# A nanobody against a Mesorhizobium DUF2185 protein

The nanobody covered a patch of the Mesorhizobium DUF2185 domain-containing protein where strands bearing hydrophobic side chains met acidic loops. All structures and binding effects described here were computed, and none is an experimental finding.

Target sequence: MDEWKFKDPKNLAVISTRKIFSGGGWIAYASHDADDESWQFYGDEAEIDHDDLILVGLFEVVELDETVAQLADLPLGWHARRDTKNSPWRRSKKPPQPPEMELS

Starting nanobody: QWQLVESGGGLVQAGGSLRLSCTASGFTFKIKVRGWYRQTAGNEREWVALIFASGILFYADSVKGRFTISRDNAKNTVYLQMNSLKPEDTAVYYCTAAKGTDVFDLDALYWGQGTPVTVSS

The two are predicted to dock like this:
């Protein structure tokens, strides 16, 4: 279990929240995004406070919560949720998103 | 043939303001992250402010509340508004573009020429 499970480098910059890293929160949601091939990790909050976002290395997320390594094979364009810190991850494909910069 | 063209640096007294500009052209891929890094003497380049294509912004703790990154997509230009400048902000500032979110891997970035900023006390 000392081996790095992700295809991504340990130092890949990923998005998470201050609540998770310093505010006593826990990871309830992970997304492996097709558009930039990176990751987002959020808690169980219904809304995400833009001012709470931070950039961290992917290895820091795994160090914080080793169950994140279970998602190392989550495909691009998929996300995962769980109801509690001890619950299994439930995976699903994200719905397609319209191009934000192409209106015509 | 890609270019990142910077302007706006110089000498300013502590408490003053500067605005840096960076215009991108000639890239054959969609830029995922634009940003500003800085380098003080004897140190590695470090990110200061980043703007993702999605519009999400990130600031280094040392500049949060004082610096503002913004963009004008029609001009393919990003700006760094630097207010309440301190002598420790003295550095060469580099604008950057990234194809992915590899912003911690300095070798993965595209770099402007660098713009000296000196903040005198």
């Amino acid at each position: 279990m000392d081996e790095w499970k992700f295809k991504d480098p340990k130092n890949l910059a990923v998005i998470s929240t201050r609540k998770i890293f310093s505010g006593g929160g826990w990871i309830a949601y992970a997304s492996h995004d097709a558009d930039d091939e990176s990751w987002q990790f959020y808690g169980d909050e219904a809304e995400i406070d833009h001012d709470d976002l931070i950039l961290v290395g992917l290895f820091e997320v795994v160090e914080l919560d080793e169950t994140v390594a279970q998602l190392a094979d989550l495909p691009l364009g998929w996300h995962a949720r769980r109801d509690t810190k001890n619950s299994p991850w439930r995976r699903s494909k994200k719905p397609p998103q319209p191009p934000e910069m192409e209106l015509s | 043939q890609w270019q990142l063209v910077e302007s706006g640096g110089g000498l300013v007294q502590a408490g003053g303001s500067l605005r840096l500009s960076c215009t991108a052209s000639g890239f054959t891929f969609k830029i995922k992250v634009r940003g500003w890094y800085r380098q003080t003497a004897g140190n590695e380049r470090e990110w200061v402010a980043l703007i993702f294509a999605s519009g999400i912004l990130f600031y280094a703790d040392s500049v949060k509340g004082r610096f503002t990154i913004s963009r004008d997509n029609a001009k393919n230009t990003v700006y760094l508004q630097m207010n309440s400048l301190k002598p420790e902000d003295t550095a060469v500032y580099y604008c950057t573009a990234a194809k992915g979110t590899d912003v911690f891997d300095l070798d993965a970035l595209y770099w402007g020429q660098g713009t000296p900023v000196t903040v005198s006390s």

Numbering runs sequentially along each chain, with no antibody scheme. Each round made substitutions in the reference, meaning the best nanobody so far.

## CDR2 and CDR3 on the target's strands

Round 1 made G55→N and F58→L in CDR2. G55 had no steady target contact, while F58 lay against target I15, L53, I54 and L55. The variant's predicted binding underperformed the reference. L58 reached the same residues and N55 hydrogen-bonded to the backbone of target M101, but binder I56 left target L53. Leucine may have filled the patch less fully, though neither substitution was tested alone.

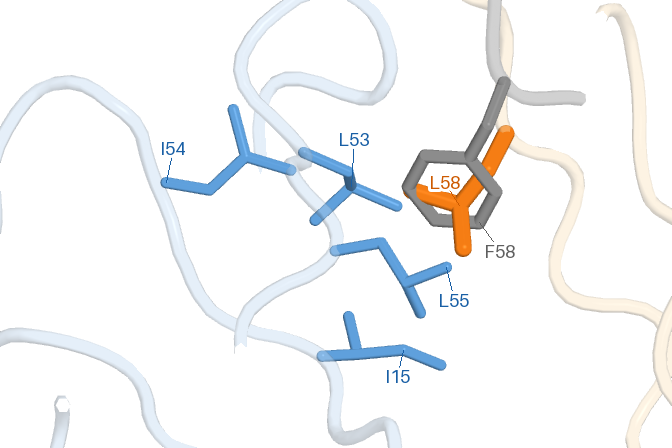
F58→L beside target I15, L53, I54 and L55, with the old side chain gray, the new one orange and the target's residues blue. Each close-up shows one of several predicted models, with close polar atoms joined by dashes; some don't hold up in repeat predictions, and the text doesn't count them.

Round 2 combined I56→T in CDR2 with V103→A in CDR3. I56 had rested on target L53, and V103 had grazed target A13 and L55. The computed effect on binding was a large reduction. The variant could not be placed on the target with confidence, perhaps because both substitutions removed hydrophobic surface.

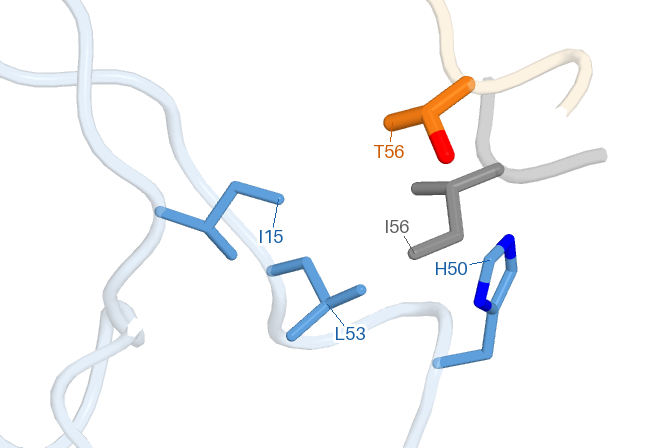
I56→T near target I15, H50 and L53.

Round 3 made F58→I and F104→D. F58 had covered the patch around target I15, and F104, in CDR3, had sat on target A13, L55, V56 and G57. Predicted binding was greatly diminished, and no reliable complex emerged. Burying a carboxylate on that nonpolar surface was a likely cost.

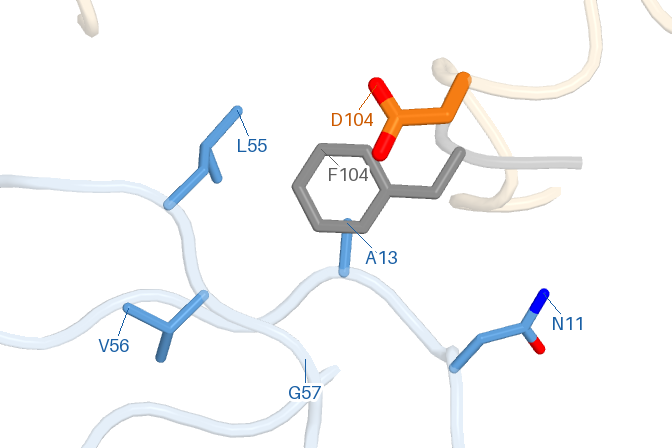
F104→D near target A13, L55, V56 and G57.

Round 4 changed both rings on the strands, through F58→S and F104→V, and added K32→N in CDR1. K32 had touched target D36 and hydrogen-bonded to the backbone of target D35. Relative to the reference, modelled affinity was sharply lowered. The binding geometry was uncertain, plausibly because two small side chains could not cover what the rings had.

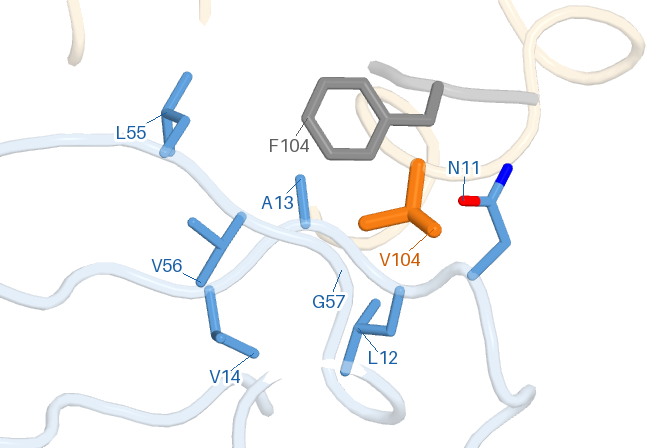
F104→V, laid onto the earlier design's pose, near target A13, L55, V56 and G57.

Round 5 replaced the same phenylalanines, which shared target L55, with F58→D and F104→H. Expected affinity declined steeply, and no dependable pose was found. Histidine kept a ring, but the pair was probably too polar for these strands.

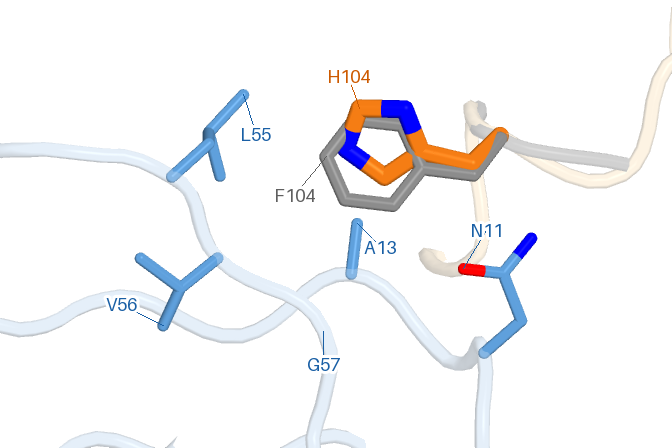
F104→H, overlaid on the earlier design's pose, beside target A13, L55, V56 and G57.

## The acidic loops and the neighboring strands

Round 6 made S54→R, F58→I and T101→H. S54 had no steady partner, F58 lay on its hydrophobic patch, and T101 touched target D36 and hydrogen-bonded to target S38. The prediction was about the same binding, and the starting design remained the reference.

In a shifted pose, R54 formed a salt bridge with target D35, and I58 kept the ring's partners. H101 met target L12, D36 and S38 without the hydrogen bond. Gains and losses may have cancelled, but phenylalanine at 58 was replaceable in this combination.

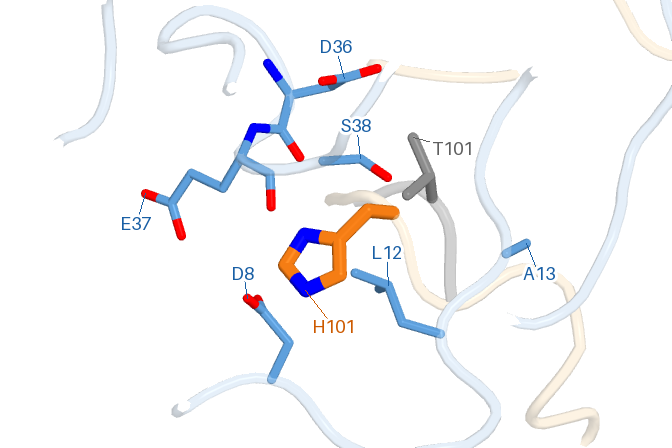
T101→H among target L12, D36, E37 and S38.

Round 7 made only K30→Y, at a CDR1 position with no steady target contact. The variant was predicted to outperform the reference and took its place. Y30 leaned on target E102, near the C-terminus, and that added contact probably accounted for the gain.

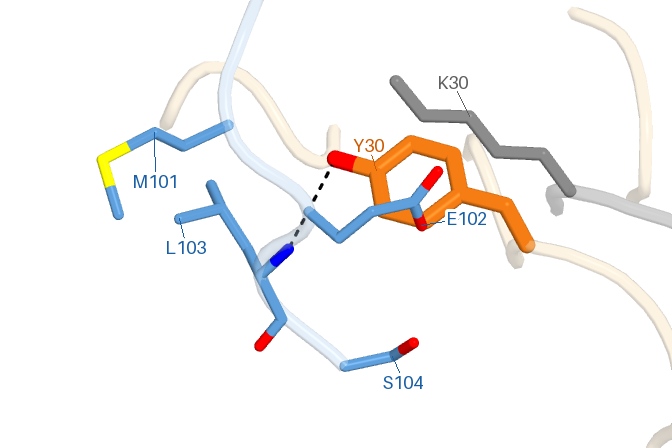
K30→Y beside target M101, E102, L103 and S104.

Round 8 combined S54→A, F58→W and F104→I. S54 had brushed target E100, and the phenylalanines had held their places around target L55. The modelled effect was a large reduction in binding, with no trustworthy placement. All the new residues were hydrophobic, which suggested that shape mattered on the strands as well.

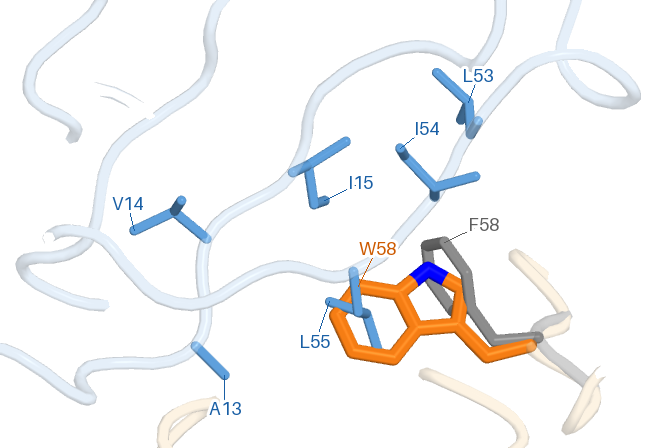
F58→W, laid onto the earlier design's pose, near target I15, L53, I54 and L55.

Round 9 made Y30→K, restoring the lysine, along with G100→R and D102→N in CDR3. Y30 had touched target E102, and G100 had no steady partner. D102 had rested on target L12 and hydrogen-bonded to the backbone of target A13. Predicted binding was enhanced, and this variant became the reference.

R100 formed salt bridges with target D8 and E37, lay against target L12 and hydrogen-bonded to the backbone of target E37. Binder T101 gained a backbone-to-backbone hydrogen bond with target A13. K30 had no steady contact and N102 only grazed target L12, so the arginine's fit among the acids was a plausible explanation, though this round did not isolate it.

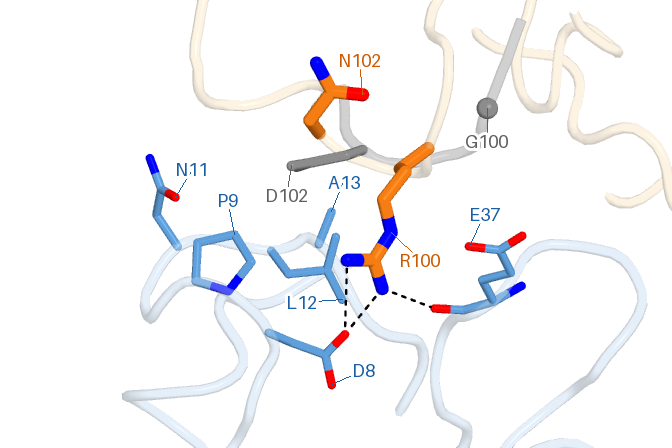
G100→R and D102→N near target D8, L12, A13 and E37.

## The patch around target I15 and L55

Round 10 paired R34→M in CDR1 with F58→V. R34 had no steady target contact, whereas F58 spanned target I15 and L53 to L55. Computed affinity was greatly lowered. V58 only skimmed the patch, M34 found no partner, and binder R100 and T101 each lost a hydrogen bond to the target's backbone. Valine was probably too short, although losing R34 could also have unsettled the loops.

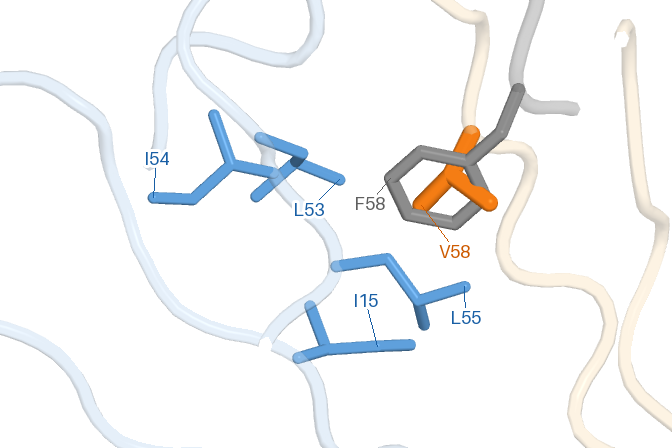
F58→V beside target I15, L53, I54 and L55.

Round 11 made L50→D and F52→L in CDR2. Both old residues had met target L55, L50 only lightly. Predicted affinity declined sharply, and the complex could not be modelled with confidence. A new charge beside the target's leucine, together with the loss of a ring, likely disrupted the hydrophobic contact.

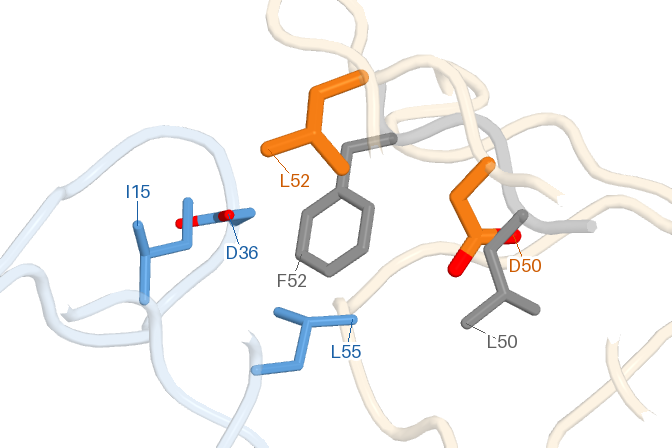
F52→L and L50→D near target I15, D36 and L55.

Round 12 tested F58→W alone, enlarging the ring on target I15, L53, I54 and L55. The prediction was far worse binding. W58 touched the same residues, so the contacts did not explain the result. The bulkier indole may have fitted only with strain.

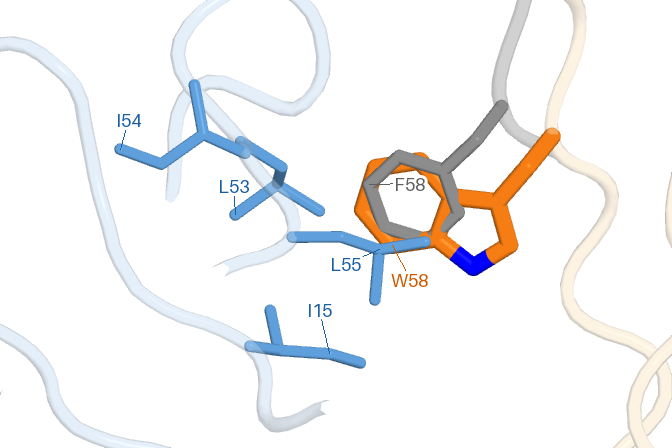
F58→W against target I15, L53, I54 and L55.

## CDR3 beside target D8 and E37

Round 13 combined R100→G with L106→K. R100 had bridged target D8 and E37, while L106 had no steady target contact. In the model, the variant underperformed the reference by a wide margin. Neither new residue engaged the target. The lost salt bridges probably contributed, and the lysine may have disturbed CDR3 itself.

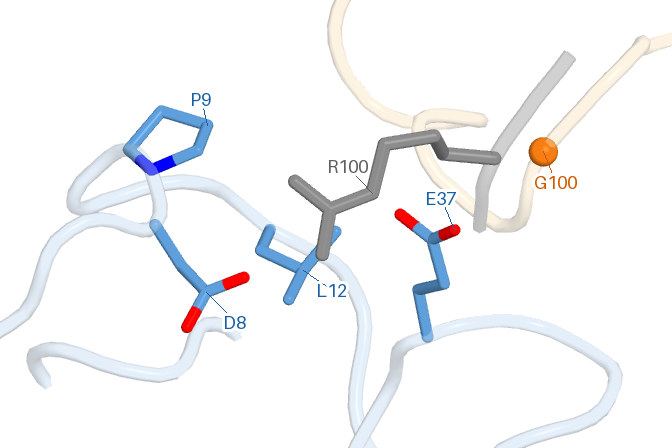
R100→G near target D8, P9, L12 and E37.

Round 14 made I31→F, R100→K and T101→K. I31 had no steady partner, R100 held target D8, L12 and E37, and T101 touched target D36 and hydrogen-bonded to target A13 and S38. The predicted effect was a large reduction in binding.

F31 reached target L103 and S104, and K101 formed salt bridges with target D36 and E100. However, K100 scarcely met target E37, and the threonine's hydrogen bonds were gone. Positive charge alone apparently could not replace those precisely directed interactions.

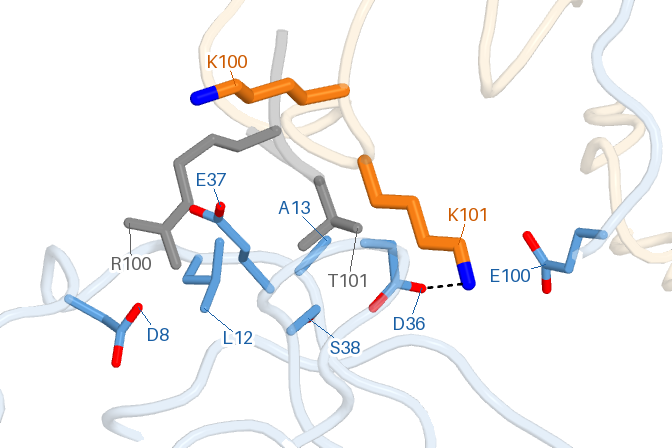
T101→K and R100→K among target D8, A13, D36, E37, S38 and E100.

Round 15 made R100→G alone, removing the side chain that met target D8, L12 and E37. Modelled binding was diminished. Glycine kept none of those contacts, which supported a real contribution from the arginine. The loss was smaller than in round 13, implying that L106→K had carried its own cost.

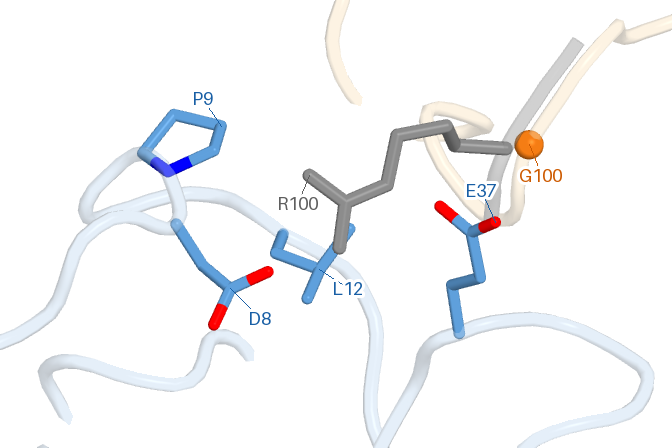
R100→G beside target D8, P9, L12 and E37.

Round 16 joined F58→L, on the patch around target I15, with R100→A, at the bridge to target D8 and E37. Expected affinity was lowered. L58 retained the ring's partners, but A100 had no steady contact. Losing the arginine could have sufficed to explain this, leaving leucine's share unclear.

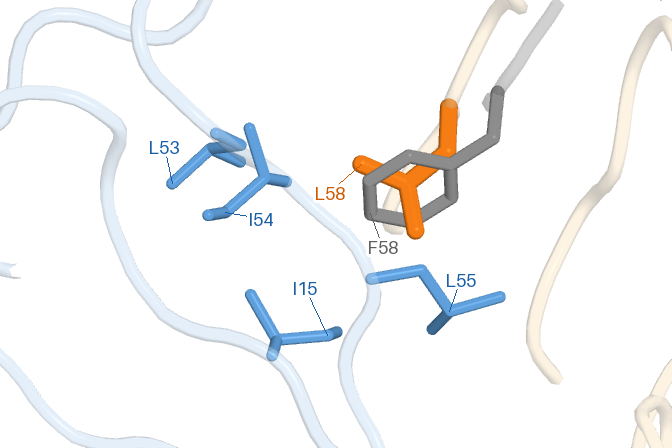
F58→L near target I15, L53, I54 and L55.

## The edge of CDR2 and the base of CDR3

Round 17 made L57→Y in CDR2 and A98→G in CDR3, where neither old residue had a steady target contact. Predicted affinity improved, and the variant became the reference. Y57 lay against target H50 and made a backbone hydrogen bond with it, while binder A53 and S54 gained contacts with target D36. The tyrosine probably widened the interface, though G98, still without a partner, may have helped through loop shape.

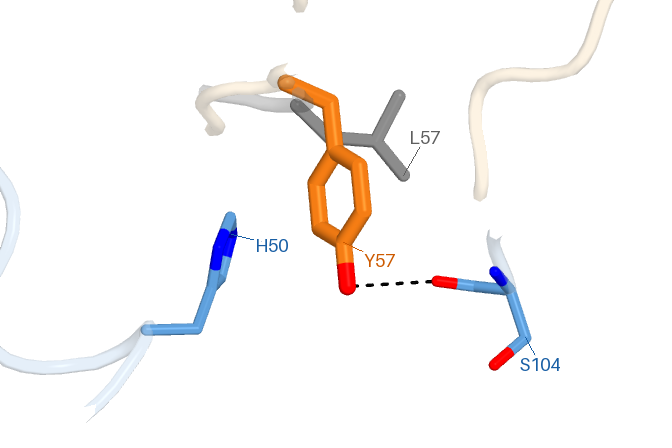
L57→Y near target H50 and S104.

## The whole interface

The round 17 design was the best overall, with a confidently modelled interface and far better predicted binding than the start. It carried L57→Y, A98→G, G100→R and D102→N.

Final nanobody: QWQLVESGGGLVQAGGSLRLSCTASGFTFKIKVRGWYRQTAGNEREWVALIFASGIYFYADSVKGRFTISRDNAKNTVYLQMNSLKPEDTAVYYCTAGKRTNVFDLDALYWGQGTPVTVSS

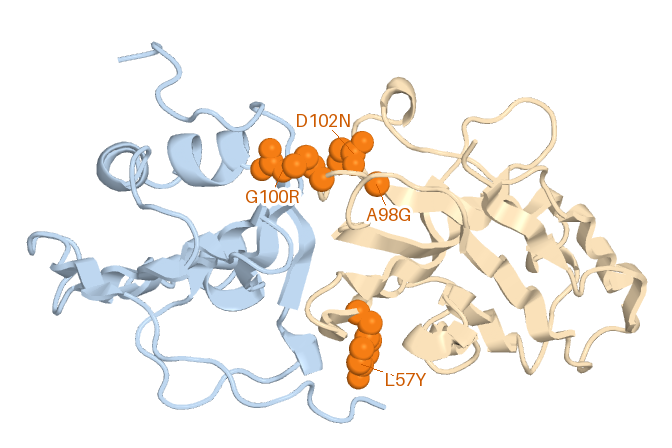
The final complex, with the target pale blue, the binder pale orange and the side chains that differ from the start as orange spheres.

The predictions favored a binder with closely fitted hydrophobic side chains on the target's strands: F52, F58 and F104 around target L55, with I56 alongside. At binder position 58, no replacement surpassed phenylalanine, although isoleucine held level in one combination. Toward the acidic loops, they favored arginine at 100 to span target D8 and E37, and threonine at 101 to hydrogen-bond with target A13 and S38. Tyrosine at 57, tested only with glycine at 98, extended the interface to target H50.

The clearest things to avoid in the binder, by these predictions, were tryptophan at 58 and the loss of R100. Combined substitutions also argued against small or polar residues at 58, any of the tested replacements for F104, aspartate at 50 and lysine at 106.